The target was the NIF system FeS cluster assembly NifU N-terminal domain-containing protein from Thermodesulfobacteriota.

Target sequence: MDAPNETSDFWQDHSLAFLEMAFRNDHRERLEQADGHGKKTGDCGDTVEFFMNLRGDTIRHLAYDINGCMNTNACCNAVISLVEGKSMADAWEITPEQVADFLETLPDDHFHCAELVVGTLYLTLANARDNQRSPWKKMYR

Starting minibinder sequence: GGFEELRRQGEEAERQERLLRRVIEALKEIKPRLAPDYAARAELLIRKLRLLLRRLLEWDPRVIISVAEGRRWVDDAERSLAELRAQQ

Predicted starting complex, target first:
Amino acid sequence: MDAPNETSDFWQDHSLAFLEMAFRNDHRERLEQADGHGKKTGDCGDTVEFFMNLRGDTIRHLAYDINGCMNTNACCNAVISLVEGKSMADAWEITPEQVADFLETLPDDHFHCAELVVGTLYLTLANARDNQRSPWKKMYR
Amino acid sequence: GGFEELRRQGEEAERQERLLRRVIEALKEIKPRLAPDYAARAELLIRKLRLLLRRLLEWDPRVIISVAEGRRWVDDAERSLAELRAQQ
């Protein structure tokens, strides 16, 4: 073997797009009284949580918390980049493939991180719609 | 126990910050002497390293990248610098 694995490096293996999302943490916070909330734990044990505030139908702010790897953090931030400022209808159309394409160098064996994060987005959107239909439930907990 | 491990992680994060800054400055120094292809590689590496440096500076000093991952990332950056130096 002419080029052993130790000659490849982290900086060559990942695009600027991936690293921008993987190292971003400025949306990582827990929000009280979010308009929408979703939480999901994947088969790998990673947990993703979204807190969404709306203005009308527009996603004004999407915050997150995780217990997971760098790839899961990158996927959360990719989703936030794709949906903040968009309508909830547009956000329902986001796919794990679009998240992976946005990141460019998400490892193939970590595609499940994109699936987990998008699944959590869908739970968050569903919760927000339910809260809009039944606002008294959120008030009384 | 846990306090000793946290202290060691903090010391390692500070070491990583210093080493990353040195690698970035060295890359900036050699970049004008590199052929265009290699100069573009150096510039891209500088931009990538600045992302990690920003993460280290924006977090509470107690929020640490895994010591093993951080050491690997610094070691990889130093290796890439050495490879680019050889192309001057």
């Amino acid at each position: 073997m002419d080029a052993p694995n130790e000659t490849s490096d982290f900086w060559q293996d990942h695009s600027l797009a991936f690293l921008e999302m993987a190292f971003r943490n400025d949306h990582r916070e827990r929000l009280e009284q979010a308009d929408g909330h979703g939480k999901k734990t994947g088969d790998c044990g990673d947990t993703v949580e979204f807190f969404m505030n709306l203005r009308g139908d527009t996603i004004r702010h999407l915050a997150y918390d995780i217990n997971g790897c760098m790839n899961t953090n990158a996927c959360c931030n990719a989703v936030i980049s794709l949906v903040e400022g968009k309508s909830m209808a547009d956000a329902w159309e986001i796919t794990p493939e679009q998240v992976a394409d946005f990141l460019e160098t998400l490892p193939d064996d970590h595609f499940h991180c994109a699936e987990l994060v998008v699944g959590t987005l869908y739970l968050t959107l569903a919760n927000a719609r339910d809260n809009q239909r039944s606002p008294w439930k959120k008030m009384y907990r | 126990g846990g306090f000793e491990e946290l202290r060691r992680q903090g010391e390692e994060a500070e070491r990583q910050e210093r080493l990353l800054r040195r690698v970035i400055e060295a890359l900036k120094e050699i970049k004008p002497r590199l052929a265009p292809d290699y100069a573009a590689r150096a510039e891209l590496l500088i931009r990538k390293l600045r992302l990690l440096l920003r993460r280290l500076l924006e977090w509470d000093p107690r929020v640490i990248i895994s010591v093993a991952e951080g050491r690997r990332w610094v070691d990889d950056a130093e290796r890439s610098l050495a490879e680019l130096r050889a192309q001057q």

All structures and binding effects described here, however plausible, were computed rather than measured.

The first mutant, L51R in helix 2 of the binder, was strongly disfavored by the calculation relative to the starting design. L51 had rested against target L19 and E20, whereas the arginine lost L19 and only grazed target E20 and F23. Although a positive charge might seem a good partner for E20, no salt bridge formed. The likely cost was the exchange of a snug nonpolar contact for a long, flexible side chain that prefers water.

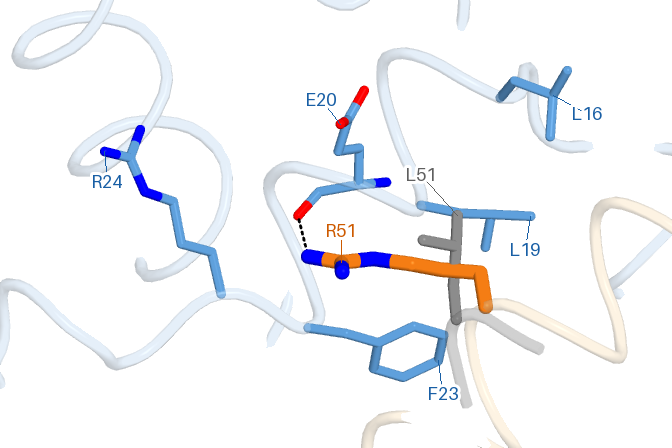
L51R, with the old binder side chain in gray, the new one in orange, and target L16, L19, E20, F23 and R24 in blue. Each close-up shows one of several predicted models, with close polar atoms joined by dashes; the text follows the consensus of the predictions, so the two can differ.

The loop substitution W59F was neither favored nor disfavored. Neither the tryptophan nor the smaller phenylalanine made lasting contact with the target, so the size of this ring appeared to matter little to the interface. The starting design was retained.

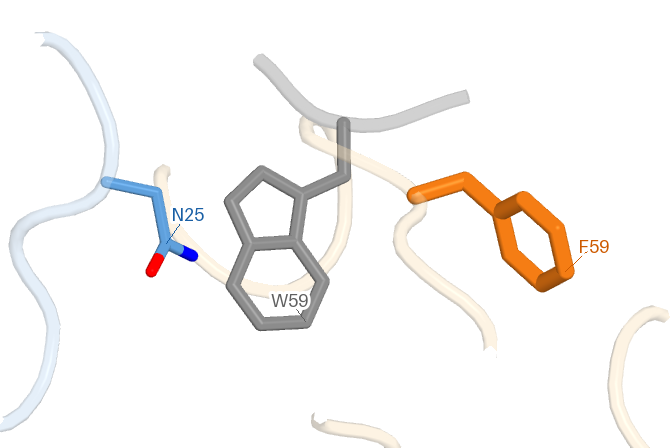
W59F in the binder loop, shown with target N25.

The calculation strongly disfavored L49Y, in helix 2. The leucine had been one of several binder side chains gathered around target W11, and with tyrosine in its place the binder could not be positioned reliably on the target. A rigid ring tipped with a hydroxyl may have been too large or too polar for the space beside W11, although there was no dependable structure to confirm this.

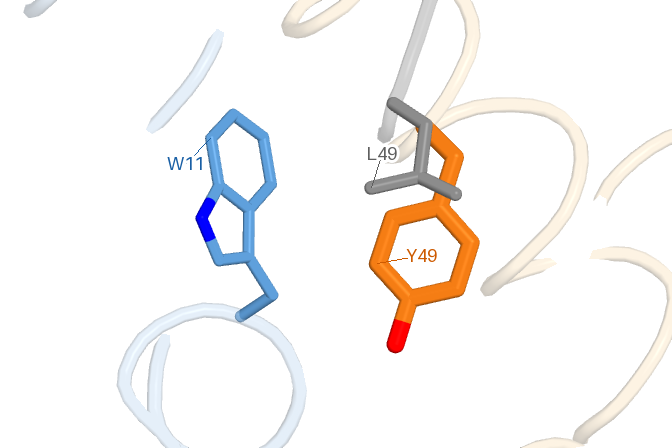
L49Y, shown with target W11.

K48W, one residue earlier in the helix, was also heavily disfavored. The lysine had lain against target W11, L16 and L19 while donating hydrogen bonds to the backbone of target W11 and H14. The tryptophan mutant gave no trustworthy model of the complex. Lysine probably suited this site because its slender carbon chain could pass between nonpolar residues and deliver an amino group to backbone carbonyls, a geometry that a bulky indole cannot reproduce.

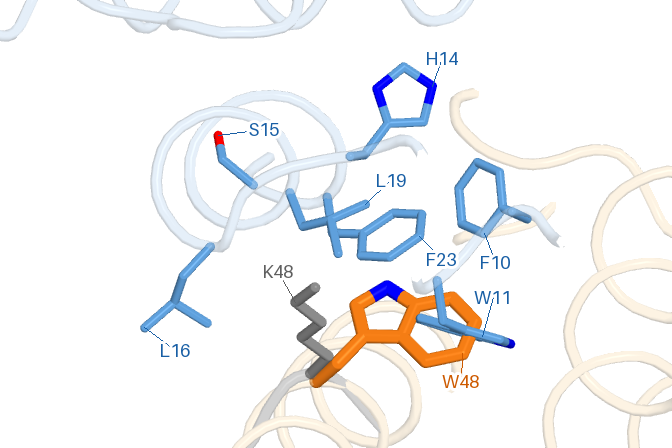
K48W laid onto the earlier design's pose, with target residues including W11, H14, L16 and L19.

R55V, farther along helix 2, was favored by the calculation. Both the arginine and the valine sat against target F23, so the gain did not come from a new partner. One interpretation is that a compact hydrophobic side chain covered the phenyl ring without the cost of restraining a long, charged one. The R55V mutant became the best design so far, and the substitution was carried forward.

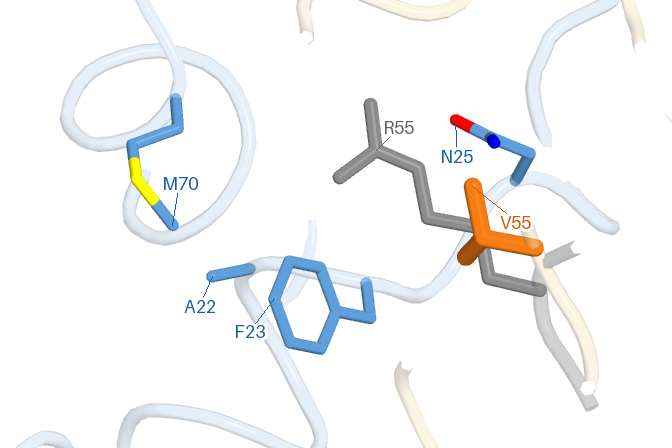
R55V, shown with target A22, F23, N25 and M70.

On this new background, K48V was strongly disfavored. Valine is short and has no side-chain donor to replace the lysine's hydrogen bonds to the backbone of target W11 and H14, and the placement of the binder became uncertain. Nonpolar character alone seemed insufficient at position 48, despite the hydrophobic target residues around it.

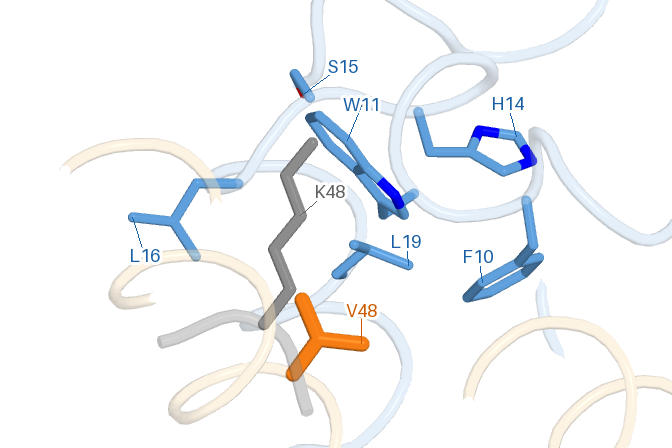
K48V, shown with target F10, W11, H14, S15, L16 and L19.

The K48Y mutant was likewise disfavored by a wide margin. Tyrosine offers both a nonpolar surface and a hydrogen-bond donor, yet it produced no reliable binding arrangement. Together with the tryptophan and valine results, this suggested that the site beside target W11 and H14 depended on some combination of lysine's reach, flexibility and charged tip. K48 was kept.

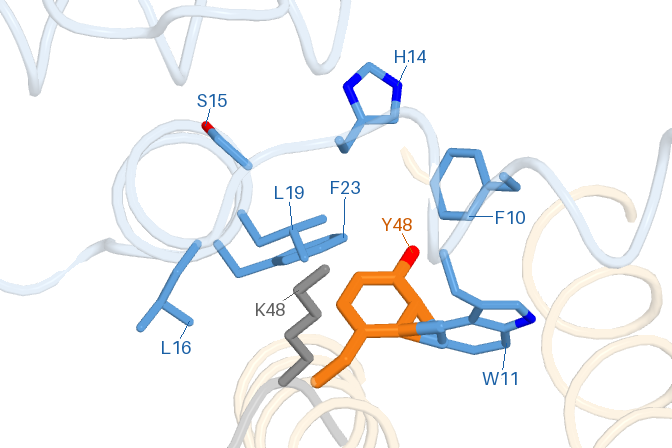
K48Y, with target residues including W11, H14, L16, L19 and F23.

The calculation favored L53Q, in helix 2, over the best design so far. Neither leucine nor glutamine at this position engaged the target consistently, but contacts appeared in the binder's loop, where I64 met target N73 and I65 met target F23. A polar residue may have been better suited to a position outside the interface, or may have let the loop settle differently. The contacts did not show how the substitution and the loop were connected. The best design so far now carried L53Q+R55V.

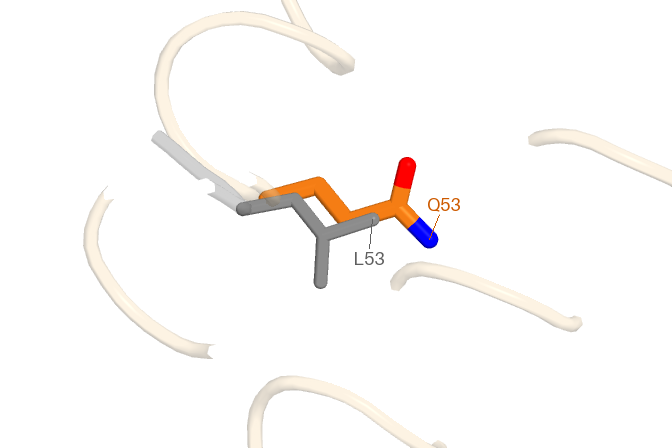
L53Q, with no target residue close enough to be drawn.

W73E, in helix 3, was strongly disfavored. The tryptophan had spanned target F10, W11, F23 and M70, and its backbone had formed a hydrogen bond to W11. Glutamate kept only some packing against W11, and the binder shifted on the target. Binder L45 and L49 came away from target W11 and binder L52 from target F23, while binder L51 moved onto W11. A negative charge was probably costly to bury in this hydrophobic patch, which would account for a disturbance that reached into helix 2.

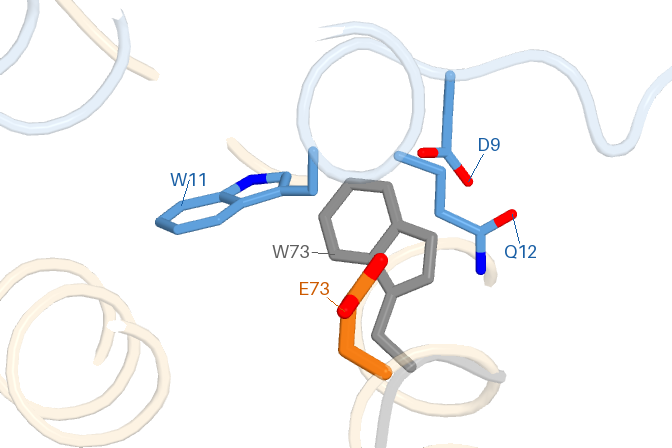
W73E, with the old binder laid onto the new pose and target D9, W11 and Q12 drawn.

At the same position, W73M left the prediction essentially unchanged. Methionine reached target F10, W11, F23 and M70, as tryptophan had, and the hydrogen bond from the binder backbone to W11 survived. An aromatic ring therefore seemed unnecessary here, since a flexible nonpolar chain could serve the same patch. With no clear advantage, the substitution was not adopted.

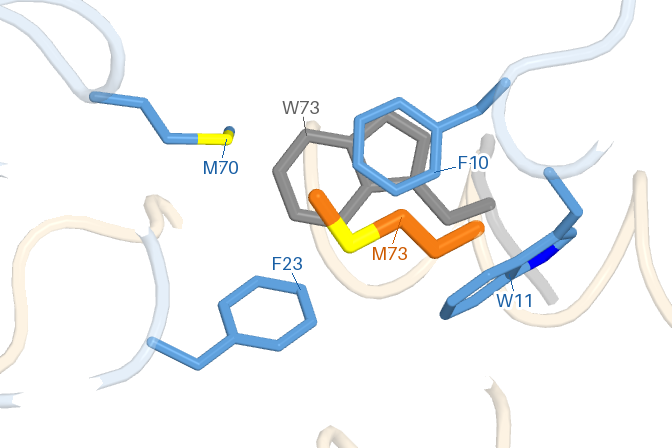
W73M, shown with target F10, W11, F23 and M70.

L51D was sharply disfavored by the calculation. In the best design so far, L51 lay across target L19, E20 and F23, whereas the aspartate mutant could not be placed with confidence. Aspartate would offer little nonpolar surface to L19 and F23 and would bring a negative charge close to E20. It is also a poorer helix former than leucine, and any of these properties could have contributed.

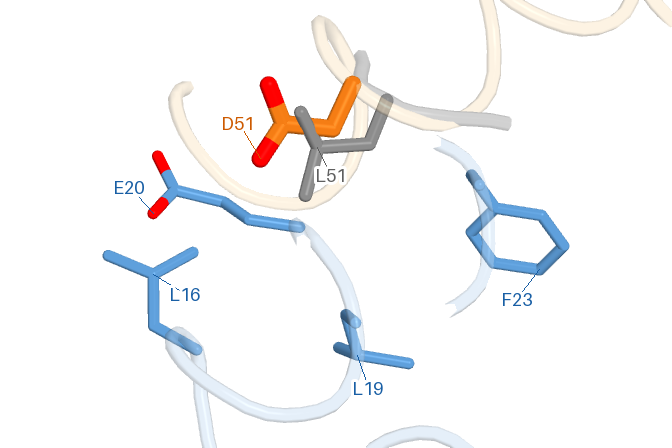
L51D, shown with target L16, L19, E20 and F23.

The opposite charge, introduced by L51K, was also disfavored, though less severely. Lysine stayed in contact with target E20 and F23 and formed a salt bridge with E20, but it lost target L19. Elsewhere, binder I64 lost its contact with target C69. The salt bridge may have softened the penalty relative to arginine and aspartate. Even so, all three charged replacements fell short of leucine, which pointed to nonpolar packing, particularly against L19, as the main role of position 51.

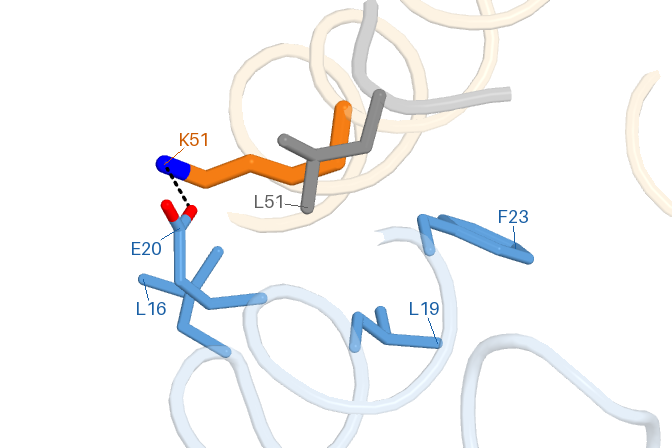
L51K, shown with target L16, L19, E20 and F23.

The calculation was indifferent to L45M, in helix 2. Methionine leaned on target W11 just as leucine had, suggesting that either of these similarly sized hydrophobic residues could supply the contact. L45 remained in the design.

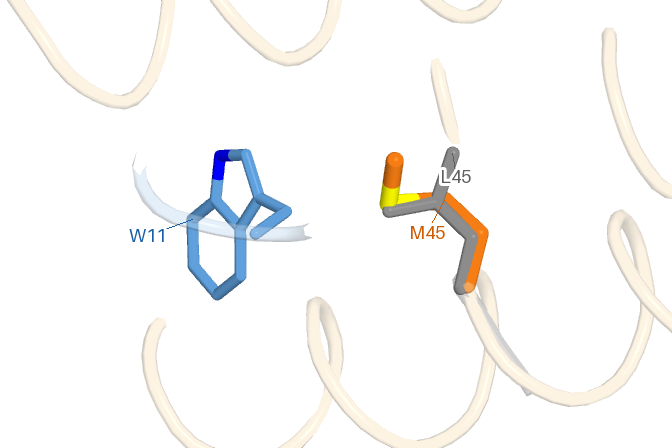
L45M, shown with target W11.

V63S, in the loop between helices 2 and 3, was favored by the calculation. Valine had only brushed target N25, and serine made similarly marginal contact with target R28. The clearer change was in the neighboring binder residue, I64, which gained packing against R28. A small polar residue in place of a branched hydrophobic one may have freed the loop to bring I64 closer, making the benefit indirect. The substitution was kept, giving L53Q+R55V+V63S as the best design so far.

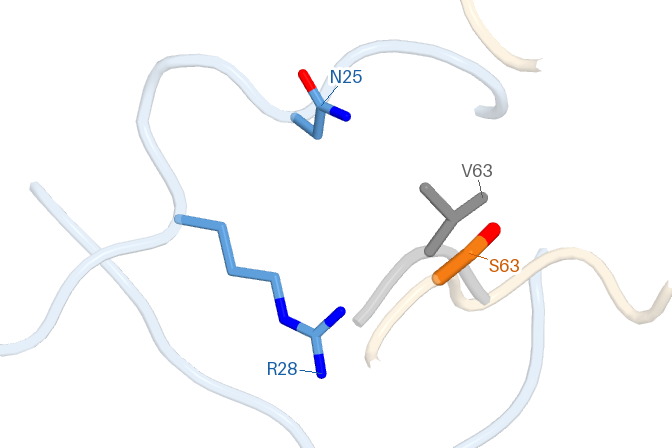
V63S in the binder loop, shown with target N25 and R28.

Against that design, W73Q was neither favored nor disfavored, and it was not retained. Glutamine preserved the contacts with target F10 and W11 and the backbone hydrogen bond to W11, but no longer reached target F23 or M70. Those outer contacts thus appeared dispensable in this background. Because glutamine resembles glutamate in shape, the result suggested that charge, more than lost bulk, had caused the W73E penalty, although the two mutants also differed at position 63.

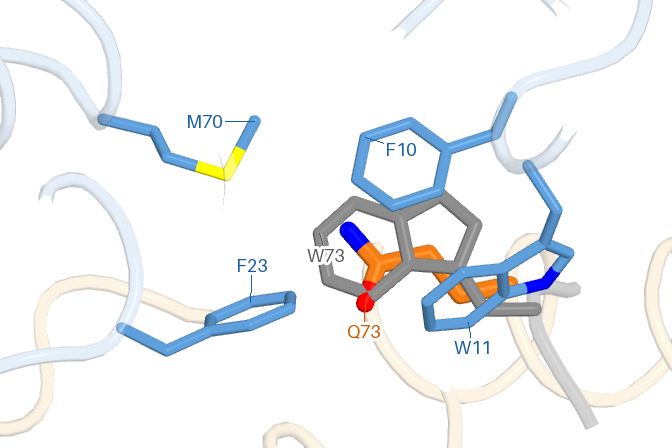
W73Q, shown with target F10, W11, F23 and M70.

R54A, in helix 2, made no appreciable difference to the calculation. The arginine had no persistent partner on the target, and neither did the alanine. Removing the long, charged side chain therefore seemed to cost the interface nothing, but it brought no gain, and R54 stayed.

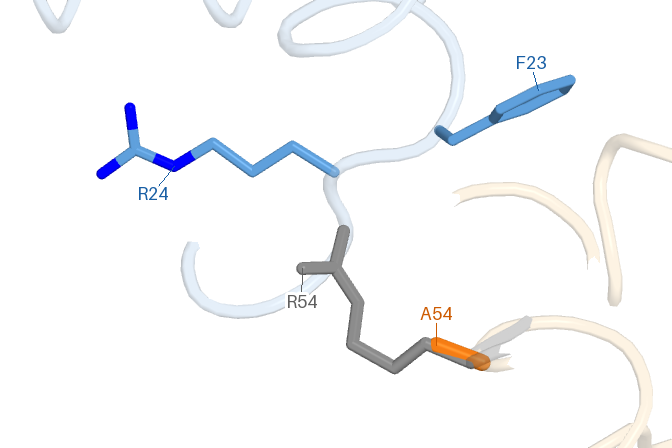
R54A, shown with target F23 and R24.

The L52F mutant came out level with the best design so far. From its place in helix 2, phenylalanine bridged target W11 and F23 as leucine had done. Position 52 apparently had room for an aromatic ring, in contrast to the result with tyrosine at position 49. The larger side chain reached no additional target residue, and leucine was kept.

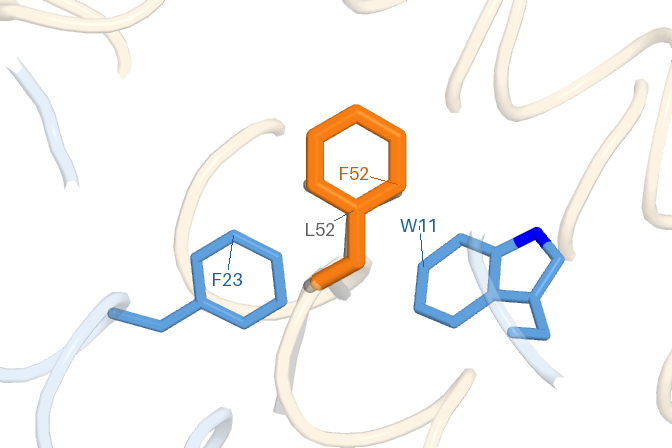
L52F, shown with target W11 and F23.

The calculation showed no preference for or against L49I. Isoleucine maintained the contact with target W11, and binder A77 also came to rest against that residue, without a clear predicted benefit. Tolerance of a leucine isomer, set beside the large penalty for tyrosine, was consistent with a site suited to a medium-sized aliphatic side chain. The substitution was not carried forward.

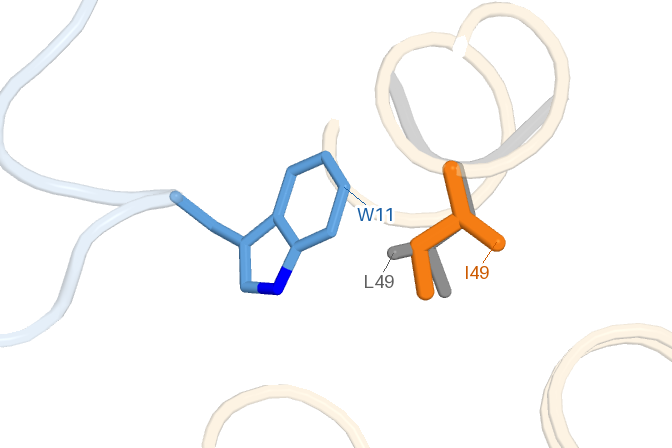
L49I, shown with target W11.

R62K, in the loop, was also neutral in the calculation. The arginine had formed a hydrogen bond to target R28 through its backbone while holding its positive charge near that of R28. Lysine kept the hydrogen bond, as might be expected of a main-chain interaction, and the close approach of like charges disappeared. The unchanged outcome suggested that this repulsion had been minor, and R62 was retained.

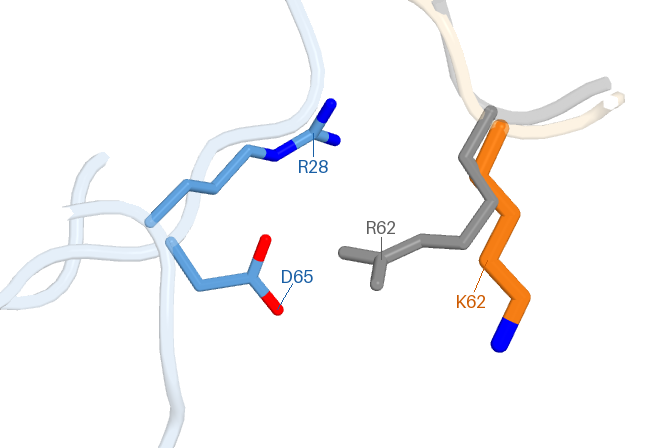
R62K in the binder loop, shown with target R28 and D65.

The best design overall carried L53Q+R55V+V63S. It was strongly favored by the calculation over the starting design, and its interface was predicted with confidence.

Final minibinder sequence: GGFEELRRQGEEAERQERLLRRVIEALKEIKPRLAPDYAARAELLIRKLRLLQRVLLEWDPRSIISVAEGRRWVDDAERSLAELRAQQ

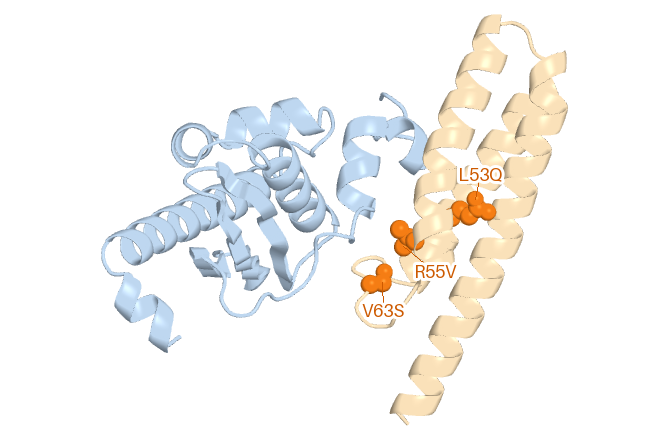
The whole final complex, with the target in pale blue, the binder in pale orange and the side chains from L53Q+R55V+V63S as orange spheres.

Taken together, the predictions favored a binder that covered the hydrophobic surface formed by target F10, W11, L19, F23 and M70 and made hydrogen bonds to the adjoining backbone. Binder K48 combined both roles, and tryptophan, valine and tyrosine were all strongly disfavored in its place. Around target W11, the calculation accepted leucine or methionine at binder position 45, leucine or isoleucine at 49, and leucine or phenylalanine at 52. It preferred leucine at 51, against target L19, E20 and F23, and valine over arginine at 55, against F23. Position 73 accepted tryptophan, methionine or glutamine, all uncharged and all able to preserve the contacts with target F10 and W11.

At the margins, the predictions favored polar residues at binder positions 53 and 63, which hardly engaged the target themselves but were accompanied by fuller loop contacts. In the final model, binder I64 lay against target R28, I66, C69, M70 and N73, and binder I65 against target F23. Binder R47 met target L16, while binder D76 and S80 formed hydrogen bonds to the target's F10 backbone and D9, respectively. These five binder positions were not varied, so their preferences remained unknown. The changes to avoid, according to the predictions, were replacing K48, placing tyrosine at 49, burying a negative charge at 73, and introducing either charge at 51, even one able to pair with target E20.